# Side-chain replacements in a minibinder against an Alteromonadaceae 5'-deoxynucleotidase

The target is a 5'-deoxynucleotidase from Alteromonadaceae, or possibly one domain of it. The binder, 63 residues long, rests two helices on a mostly helical site that mixes hydrophobic and polar side chains. Nothing here is measured in the lab: structures and outcomes alike are computed predictions.

Target sequence: MTENFQAITQFIVEIEKLKNVERKIKPVGFTRYENSAEHSWQIALLALTLLPYAAQNPDPLTVVTMLLLHDIVEIDTGDKFAYDANHDDYENELVSAQRIFAILPTEQATSFLKLWIEFEQAQTPEAQFSKAIDRLMPVIQNLHNGCQSWIDHNVSVSQILLKNASIEKANPQLWQWIKQQVIDAGVRVGLRL

Starting binder: SAEENRRELARADEKLIRAYTKYIEAVRALDANDTEENRREVERRRQQLREAAREYMEAIAKQ

Backbone model:
Amino acid sequence: MTENFQAITQFIVEIEKLKNVERKIKPVGFTRYENSAEHSWQIALLALTLLPYAAQNPDPLTVVTMLLLHDIVEIDTGDKFAYDANHDDYENELVSAQRIFAILPTEQATSFLKLWIEFEQAQTPEAQFSKAIDRLMPVIQNLHNGCQSWIDHNVSVSQILLKNASIEKANPQLWQWIKQQVIDAGVRVGLRL
Amino acid sequence: SAEENRRELARADEKLIRAYTKYIEAVRALDANDTEENRREVERRRQQLREAAREYMEAIAKQ
Repeated sequence: MTENFQAITQFIVEIEKLKNVERKIKPVGFTRYENSAEHSWQIALLALTLLPYAAQNPDPLTVVTMLLLHDIVEIDTGDKFAYDANHDDYENELVSAQRIFAILPTEQATSFLKLWIEFEQAQTPEAQFSKAIDRLMPVIQNLHNGCQSWIDHNVSVSQILLKNASIEKANPQLWQWIKQQVIDAGVRVGLRL
Repeated sequence: SAEENRRELARADEKLIRAYTKYIEAVRALDANDTEENRREVERRRQQLREAAREYMEAIAKQ
């Protein structure tokens, strides 16, 4: 019993490091950059509000758990910008996930690793919805912070639309609505097309 | 077939659980006693776990 509490405590203390992983986007209204822990919190909340509109009726607990877990690997790898051409690092991320989840009691470690793999594979309704939400959040932030990260990193409208098309998996009407806003905002701030 | 895919997933799941359990045991042994033998064992189990994870991923993709 107390061995399990020790393991859980050690895991939670390790997760503190996620608060020190800096993303490329600024929260709306802030001058600092978002960290990966607050990103994970906010997308879990976004998922909860959008679940009533989900196209495939995904399980809420699975979705929230996936989102809270998905970026834990960034403790080892750092944050990868969505539009960076160098993105083939699944093997390095898997090594990190295996290390971090192994701190937990074995049954929980296995359960979390399976959910992380499921999220990465994006083949189940839960994983597809969760991935869509993870993609959607920085789009919302850019639409409300003057397209900050898109401008800072020379991201084109076509890159945004291509990278985020999987938002349609969450809800087709949501994707159409967001797509139009991206186009309009991109034209307003002068992004390449 | 659908039934064949479900059986493959069950086998991949069992293999993943076993591989991860062995990996965790190896990591804890290394943490308790940092020797070259224990470092090599962790690496062996990490490779086996990588294989099990890949098979699990492939089985999920067929569902």

On the binder's first helix, Tyr20 lies among target Gln98, Phe101, Ala102, Ala109, Thr110 and Leu113. Binder Asp13 forms a salt bridge with target Lys114, and Arg28 hydrogen-bonds to the backbone of target Leu104. The second helix covers target Tyr90, Glu91, Leu94, Ile117 and Gln121.

Replacements are always in the binder, and residues numbered 90 or higher always belong to the target. Each design is compared with the baseline, meaning the best design so far.

1. Arg46Gln + Leu49Val is predicted to be strongly favorable for binding. Arg46 only grazes the target, whereas Gln46 settles against Val95, and the smaller Val49 keeps the contact with Gln98. Target Leu94 now meets binder Arg50 instead of Ala53. Shorter side chains may let the second helix seat better, though neither replacement can be credited alone. This becomes the baseline.

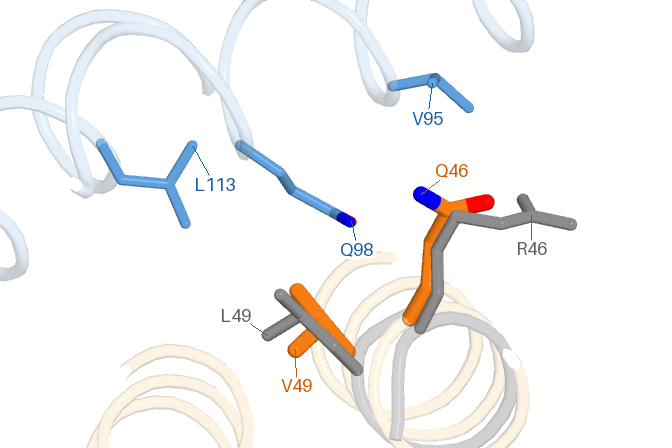
Arg46Gln + Leu49Val, with old side chains in gray, new ones in orange, and target Val95, Gln98 and Leu113 in blue. Each close-up shows one of several predicted models, with close polar atoms joined by dashes; the text follows the consensus of the predictions, so the two can differ.

2. In the Tyr20Thr variant, the binder's predicted hold on the target is far weaker. Tyr20 spans the patch around target Ala102, Ala109 and Leu113 and hydrogen-bonds to the backbone of Gln98 and Ala102. With threonine, the binder cannot be placed reliably, probably because so short a side chain leaves that space empty. Tyr20 stays.

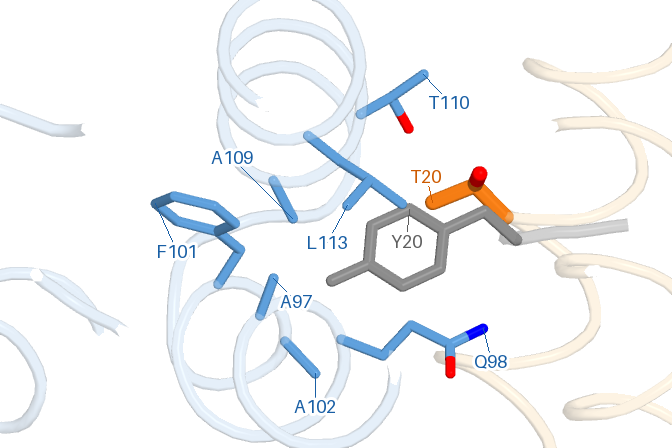
Tyr20Thr beside target Gln98, Phe101, Ala102 and Leu113.

3. When Arg28Phe + Arg50His + Met57Leu is applied, binding is expected to weaken sharply. The binder adopts a different pose, with Phe28 against target Leu161, Leu162 and Ala165. The old links from these positions to Leu104, Glu91 and Gln121 are gone, and His50 and Leu57 contribute little contact. An exposed phenylalanine may prefer another hydrophobic patch, but the three effects cannot be separated. None is kept.

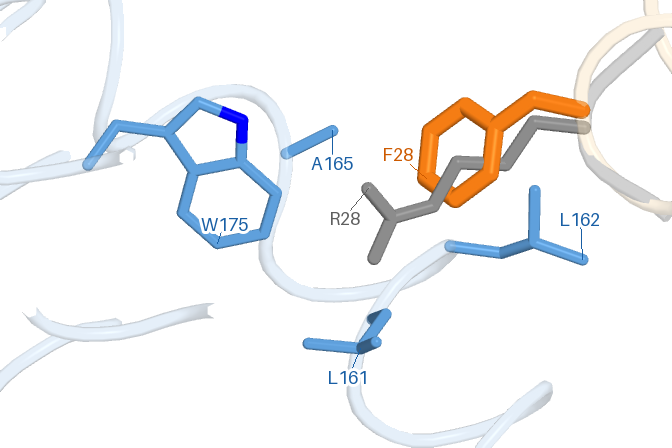
Arg28Phe, with the old binder laid onto the new pose, near target Leu161, Leu162, Ala165 and Trp175.

4. With Tyr23Arg in place, predicted binding falls steeply. Arginine still touches target Gln98 and even adds a hydrogen bond to it. Its neighbors suffer, however: Tyr20 loses its packing against Ala102, Ile24 leaves Thr106, and Arg28 releases Leu104. The ring at 23 may help seat this whole stretch of helix, which a flexible chain does poorly. The baseline stands.

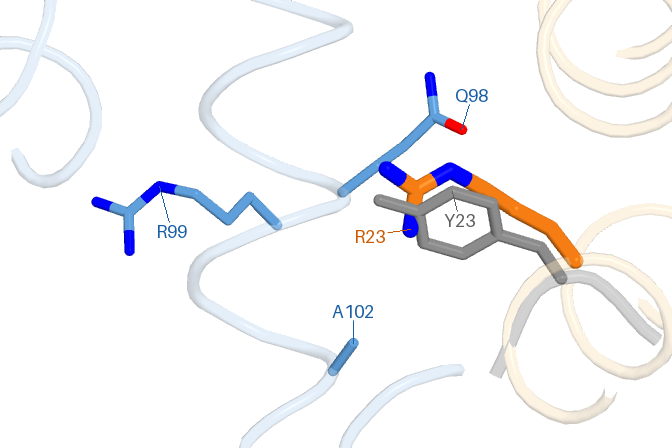
Tyr23Arg with target Gln98, Arg99 and Ala102.

5. Following Met57Arg, the modelled complex shows essentially unchanged binding. Arginine preserves the contacts with target Tyr90, Ile117 and Gln121 and adds a hydrogen bond to Gln121. Its long aliphatic stem plausibly stands in for methionine, while the extra bond brings no evident benefit. It is not carried forward.

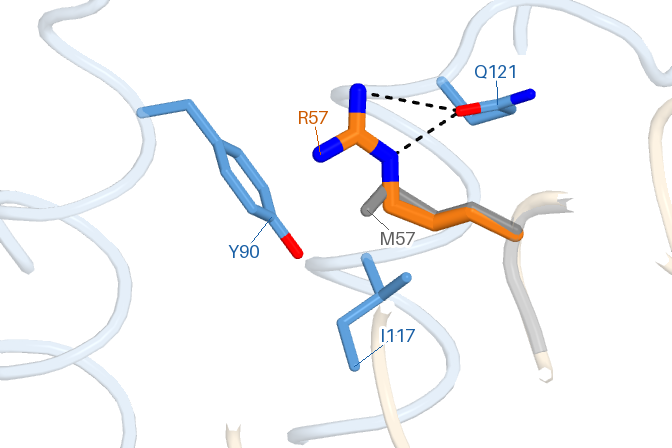
Met57Arg with target Tyr90, Ile117 and Gln121.

6. Arg50Ile versus the baseline gives a predicted advantage to the variant. Isoleucine gives up the salt bridge to target Glu91 but remains against Leu94. Exposed salt bridges often earn little because water competes for both charges, so a compact hydrophobic partner for Leu94 may be worth more. This is the new baseline.

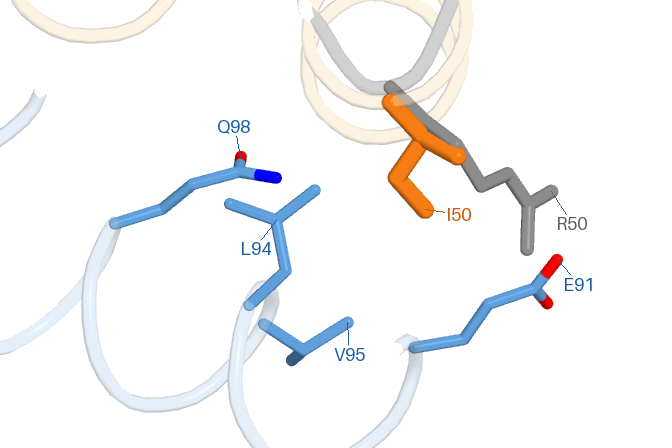
Arg50Ile with target Glu91, Leu94, Val95 and Gln98.

7. Ile17Thr has no appreciable effect on computed binding. Ile17 has no consistent partner in this baseline, while Thr17 touches target Thr110 and hydrogen-bonds to Lys114. Binder Leu16 also gains contact with Lys114, but Tyr56 loses a hydrogen bond to Glu118. The gains and the loss may cancel, and the baseline is retained.

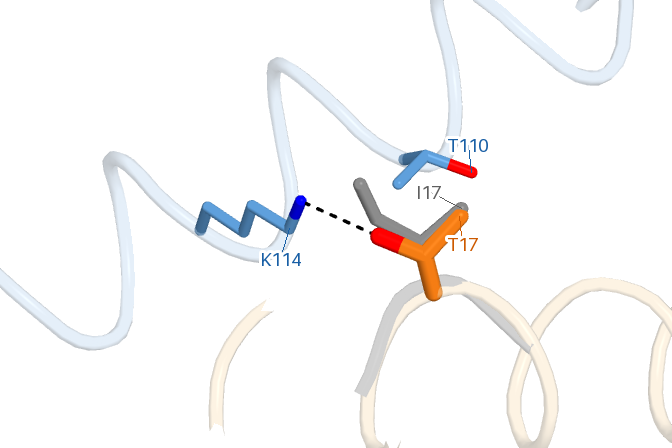
Ile17Thr with target Thr110 and Lys114.

8. In the Tyr23Trp + Ile24Gln variant, the modelled hold is much weaker. Trp23 keeps target Gln98 but loses Ala102, and Gln24 only brushes Ala102 and Thr106, where isoleucine sits snugly. Binder Thr21, Arg28 and Tyr56 also lose their links to Thr106, Leu104 and Glu118, respectively. The bulkier ring, the longer polar neighbor or both may unseat the helix. Both are dropped.

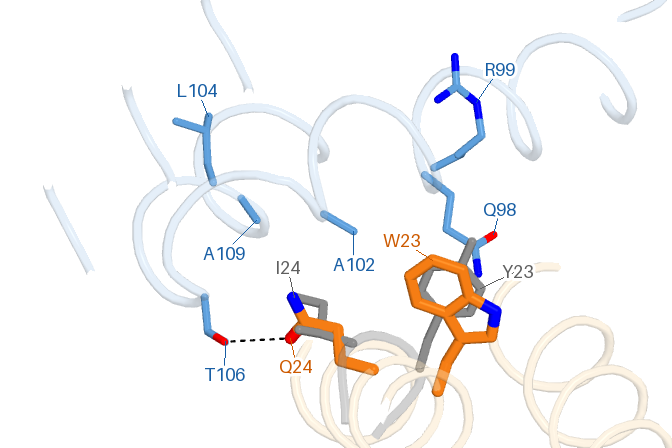
Tyr23Trp + Ile24Gln with target Gln98, Ala102, Leu104 and Thr106.

9. When Ala53Glu is applied, the association is predicted to weaken greatly. Ala53 lies just within reach of target Tyr90, Leu94 and Ile117, and with glutamate no dependable binding arrangement emerges. A larger, charged group probably fits badly against this hydrophobic surface, so even a lightly contacting position can be restrictive. Alanine stays.

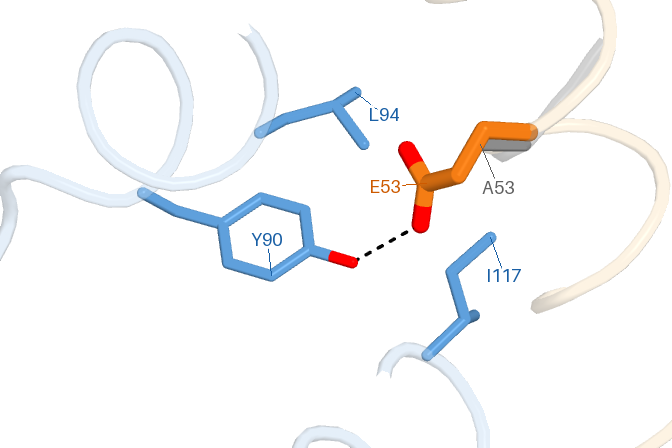
Ala53Glu with target Tyr90, Leu94 and Ile117.

10. With Tyr23His + Ile24Thr + Ile60Lys in place, computed binding falls. His23 trades tyrosine's packing for a hydrogen bond to target Gln98, Thr24 hardly reaches Ala102, and position 60 shifts from Gln123 to Glu118. Binder Gln46 gains a hydrogen bond to Gln98, but Thr21, Arg28 and Ile50 all lose contacts. Lost packing may outweigh the new polar bonds, though no single replacement can be blamed. The baseline holds.

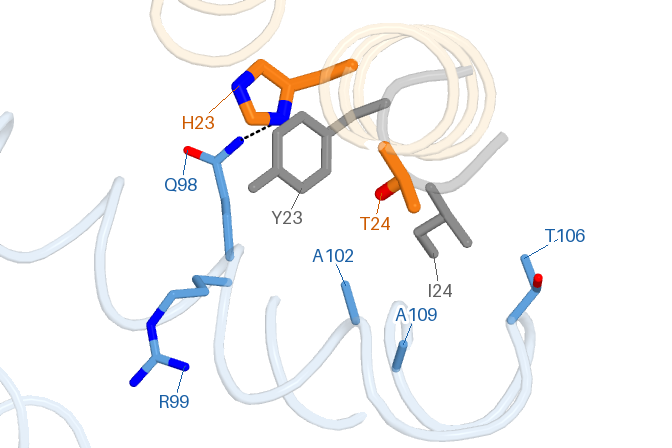
Tyr23His + Ile24Thr with target Gln98, Ala102 and Thr106.

11. Following Asp13Glu + Gln46Arg, the complex shows about the same predicted binding. Glu13 maintains the salt bridge to target Lys114, and Arg46 lies against Val95 as glutamine does. That arginine can return hints that Leu49Val matters more in design 1, although the background now differs. Neither replacement is adopted.

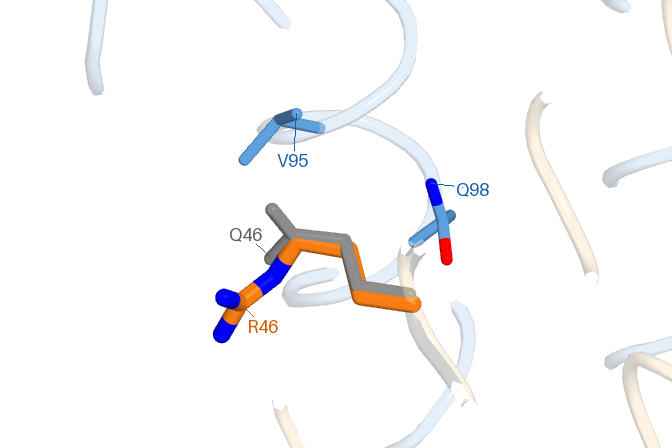
Gln46Arg with target Val95 and Gln98.

12. Ile17Thr + Gln46Met + Met57Ser, set against the baseline, has the advantage in predicted binding. Thr17 again engages target Thr110 and Lys114, with the same gain at Leu16 and loss at Tyr56. Met46 rests on Val95 and adds a backbone hydrogen bond with Gln98. Ser57 gives up Tyr90 and Ile117 but still touches Gln121. Methionine may suit the nonpolar Val95, yet the contacts do not clearly explain the improvement. All three enter the baseline.

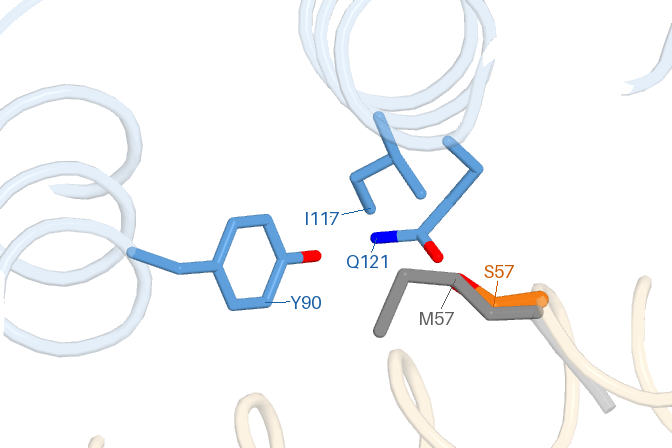
Met57Ser with target Tyr90, Ile117 and Gln121.

13. Tyr20Phe is predicted to have little or no effect. Phenylalanine cannot make the hydrogen bonds to the backbone of target Gln98 and Ala102, but it covers the same patch and also meets Phe101. Read alongside Tyr20Thr, this suggests that the ring matters much more than the hydroxyl. The baseline keeps tyrosine.

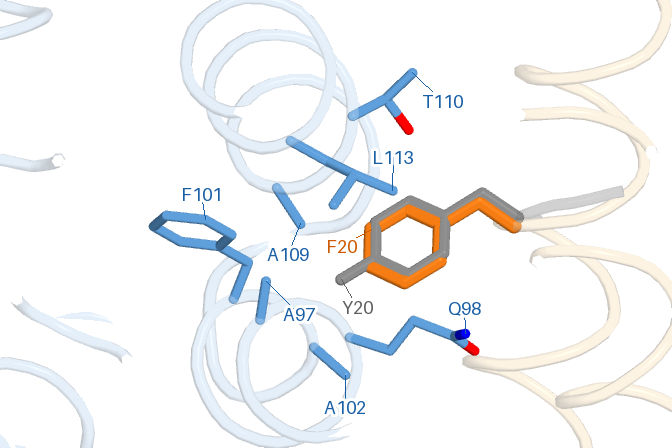
Tyr20Phe with target Gln98, Phe101, Ala102 and Leu113.

14. In the Tyr23His + Ile24Asn + Met46Ser variant, the computed hold is about the same. His23 lies against target Gln98, Asn24 against Ala102, and Ser46 exchanges Val95 for additional hydrogen bonding to Gln98. Positions 20 and 23 lose their packing against Ala102, and position 24 loses Thr106. Unlike in design 10, Thr21 and Arg28 keep their contacts, which may be why this set is tolerated. The baseline is unchanged.

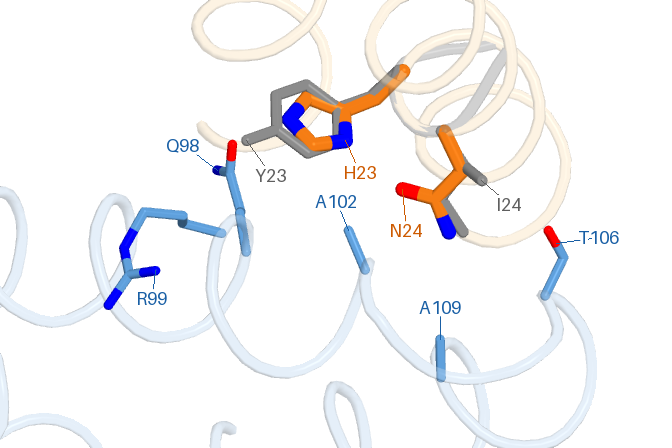
Tyr23His + Ile24Asn with target Gln98, Ala102 and Thr106.

15. When Tyr20Gln + Ile60Val is applied, binding is expected to weaken severely. Gln20 hydrogen-bonds to target Gln98 and touches Thr110 and Leu113, but abandons Ala102 and Ala109. Binder Thr21 and Arg28 lose contacts too, and gains at Met46, Ile50 and Tyr56 do not compensate. Val60 forfeits only a marginal touch on Gln123 and Thr124, so the missing ring is the likelier cause, though it is not isolated here. Neither is kept.

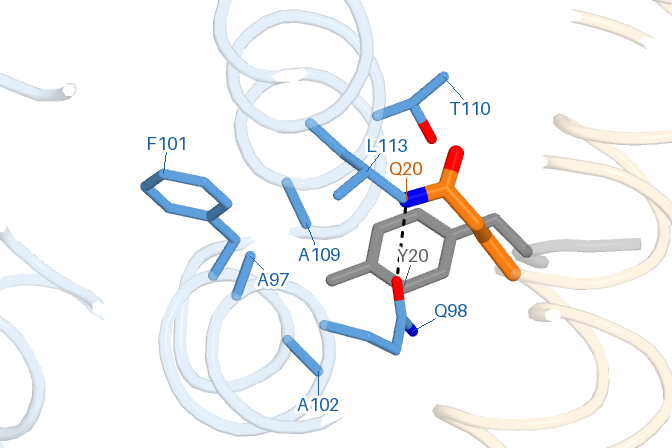
Tyr20Gln with target Gln98, Ala102, Ala109, Thr110 and Leu113.

16. With Tyr23Ile in place, predicted binding drops a long way. Tyrosine lies against target Gln98 and Ala102, whereas the isoleucine variant has no trustworthy placement. Hydrophobicity alone seems insufficient, and a flat ring of suitable size may fit better than a branched chain. Tyr23 stays.

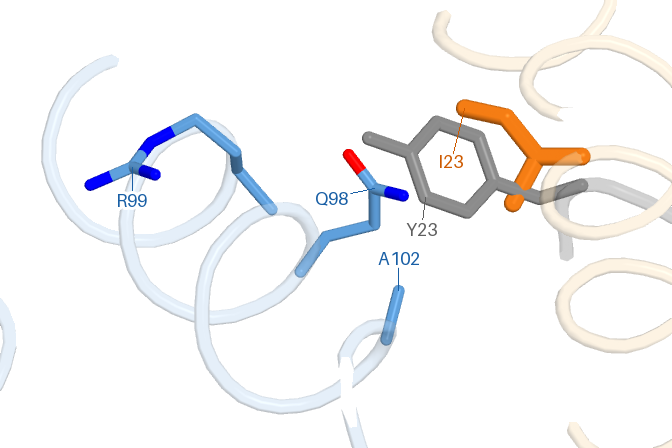
Tyr23Ile with target Gln98, Arg99 and Ala102.

The best overall is design 12, which differs from the start by Ile17Thr + Arg46Met + Leu49Val + Arg50Ile + Met57Ser. Its predicted binding is far better than the start's, and its interface is modelled with confidence.

Final binder: SAEENRRELARADEKLTRAYTKYIEAVRALDANDTEENRREVERRMQQVIEAAREYSEAIAKQ

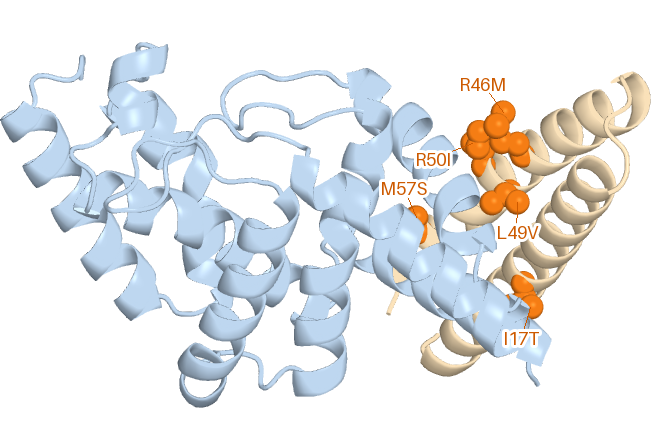
The whole final complex, with the target in pale blue, the binder in pale orange, and side chains that differ from the start as orange spheres.

For this target, the predictions favor an aromatic anchor at binder position 20, either tyrosine or phenylalanine, filling the patch around target Ala102, Ala109 and Leu113. They favor tyrosine at 23 against Gln98 and Ala102, with histidine tolerated in one combination. Binder Thr21, Ile24 and Arg28 hold the region around Leu104 and Thr106, and the Arg28 backbone bond is repeatedly missing in poorer designs. An acidic residue at 13 pairs with target Lys114.

On the second helix, the predictions favor compact nonpolar side chains: Val49 by target Gln98, Ile50 on Leu94, and a small Ala53. Positions 17, 46 and 57 are more permissive. The things to avoid are nonaromatic polar residues at 20, arginine or isoleucine at 23, glutamate at 53, and new hydrogen bonds that come at the cost of the first helix's seating.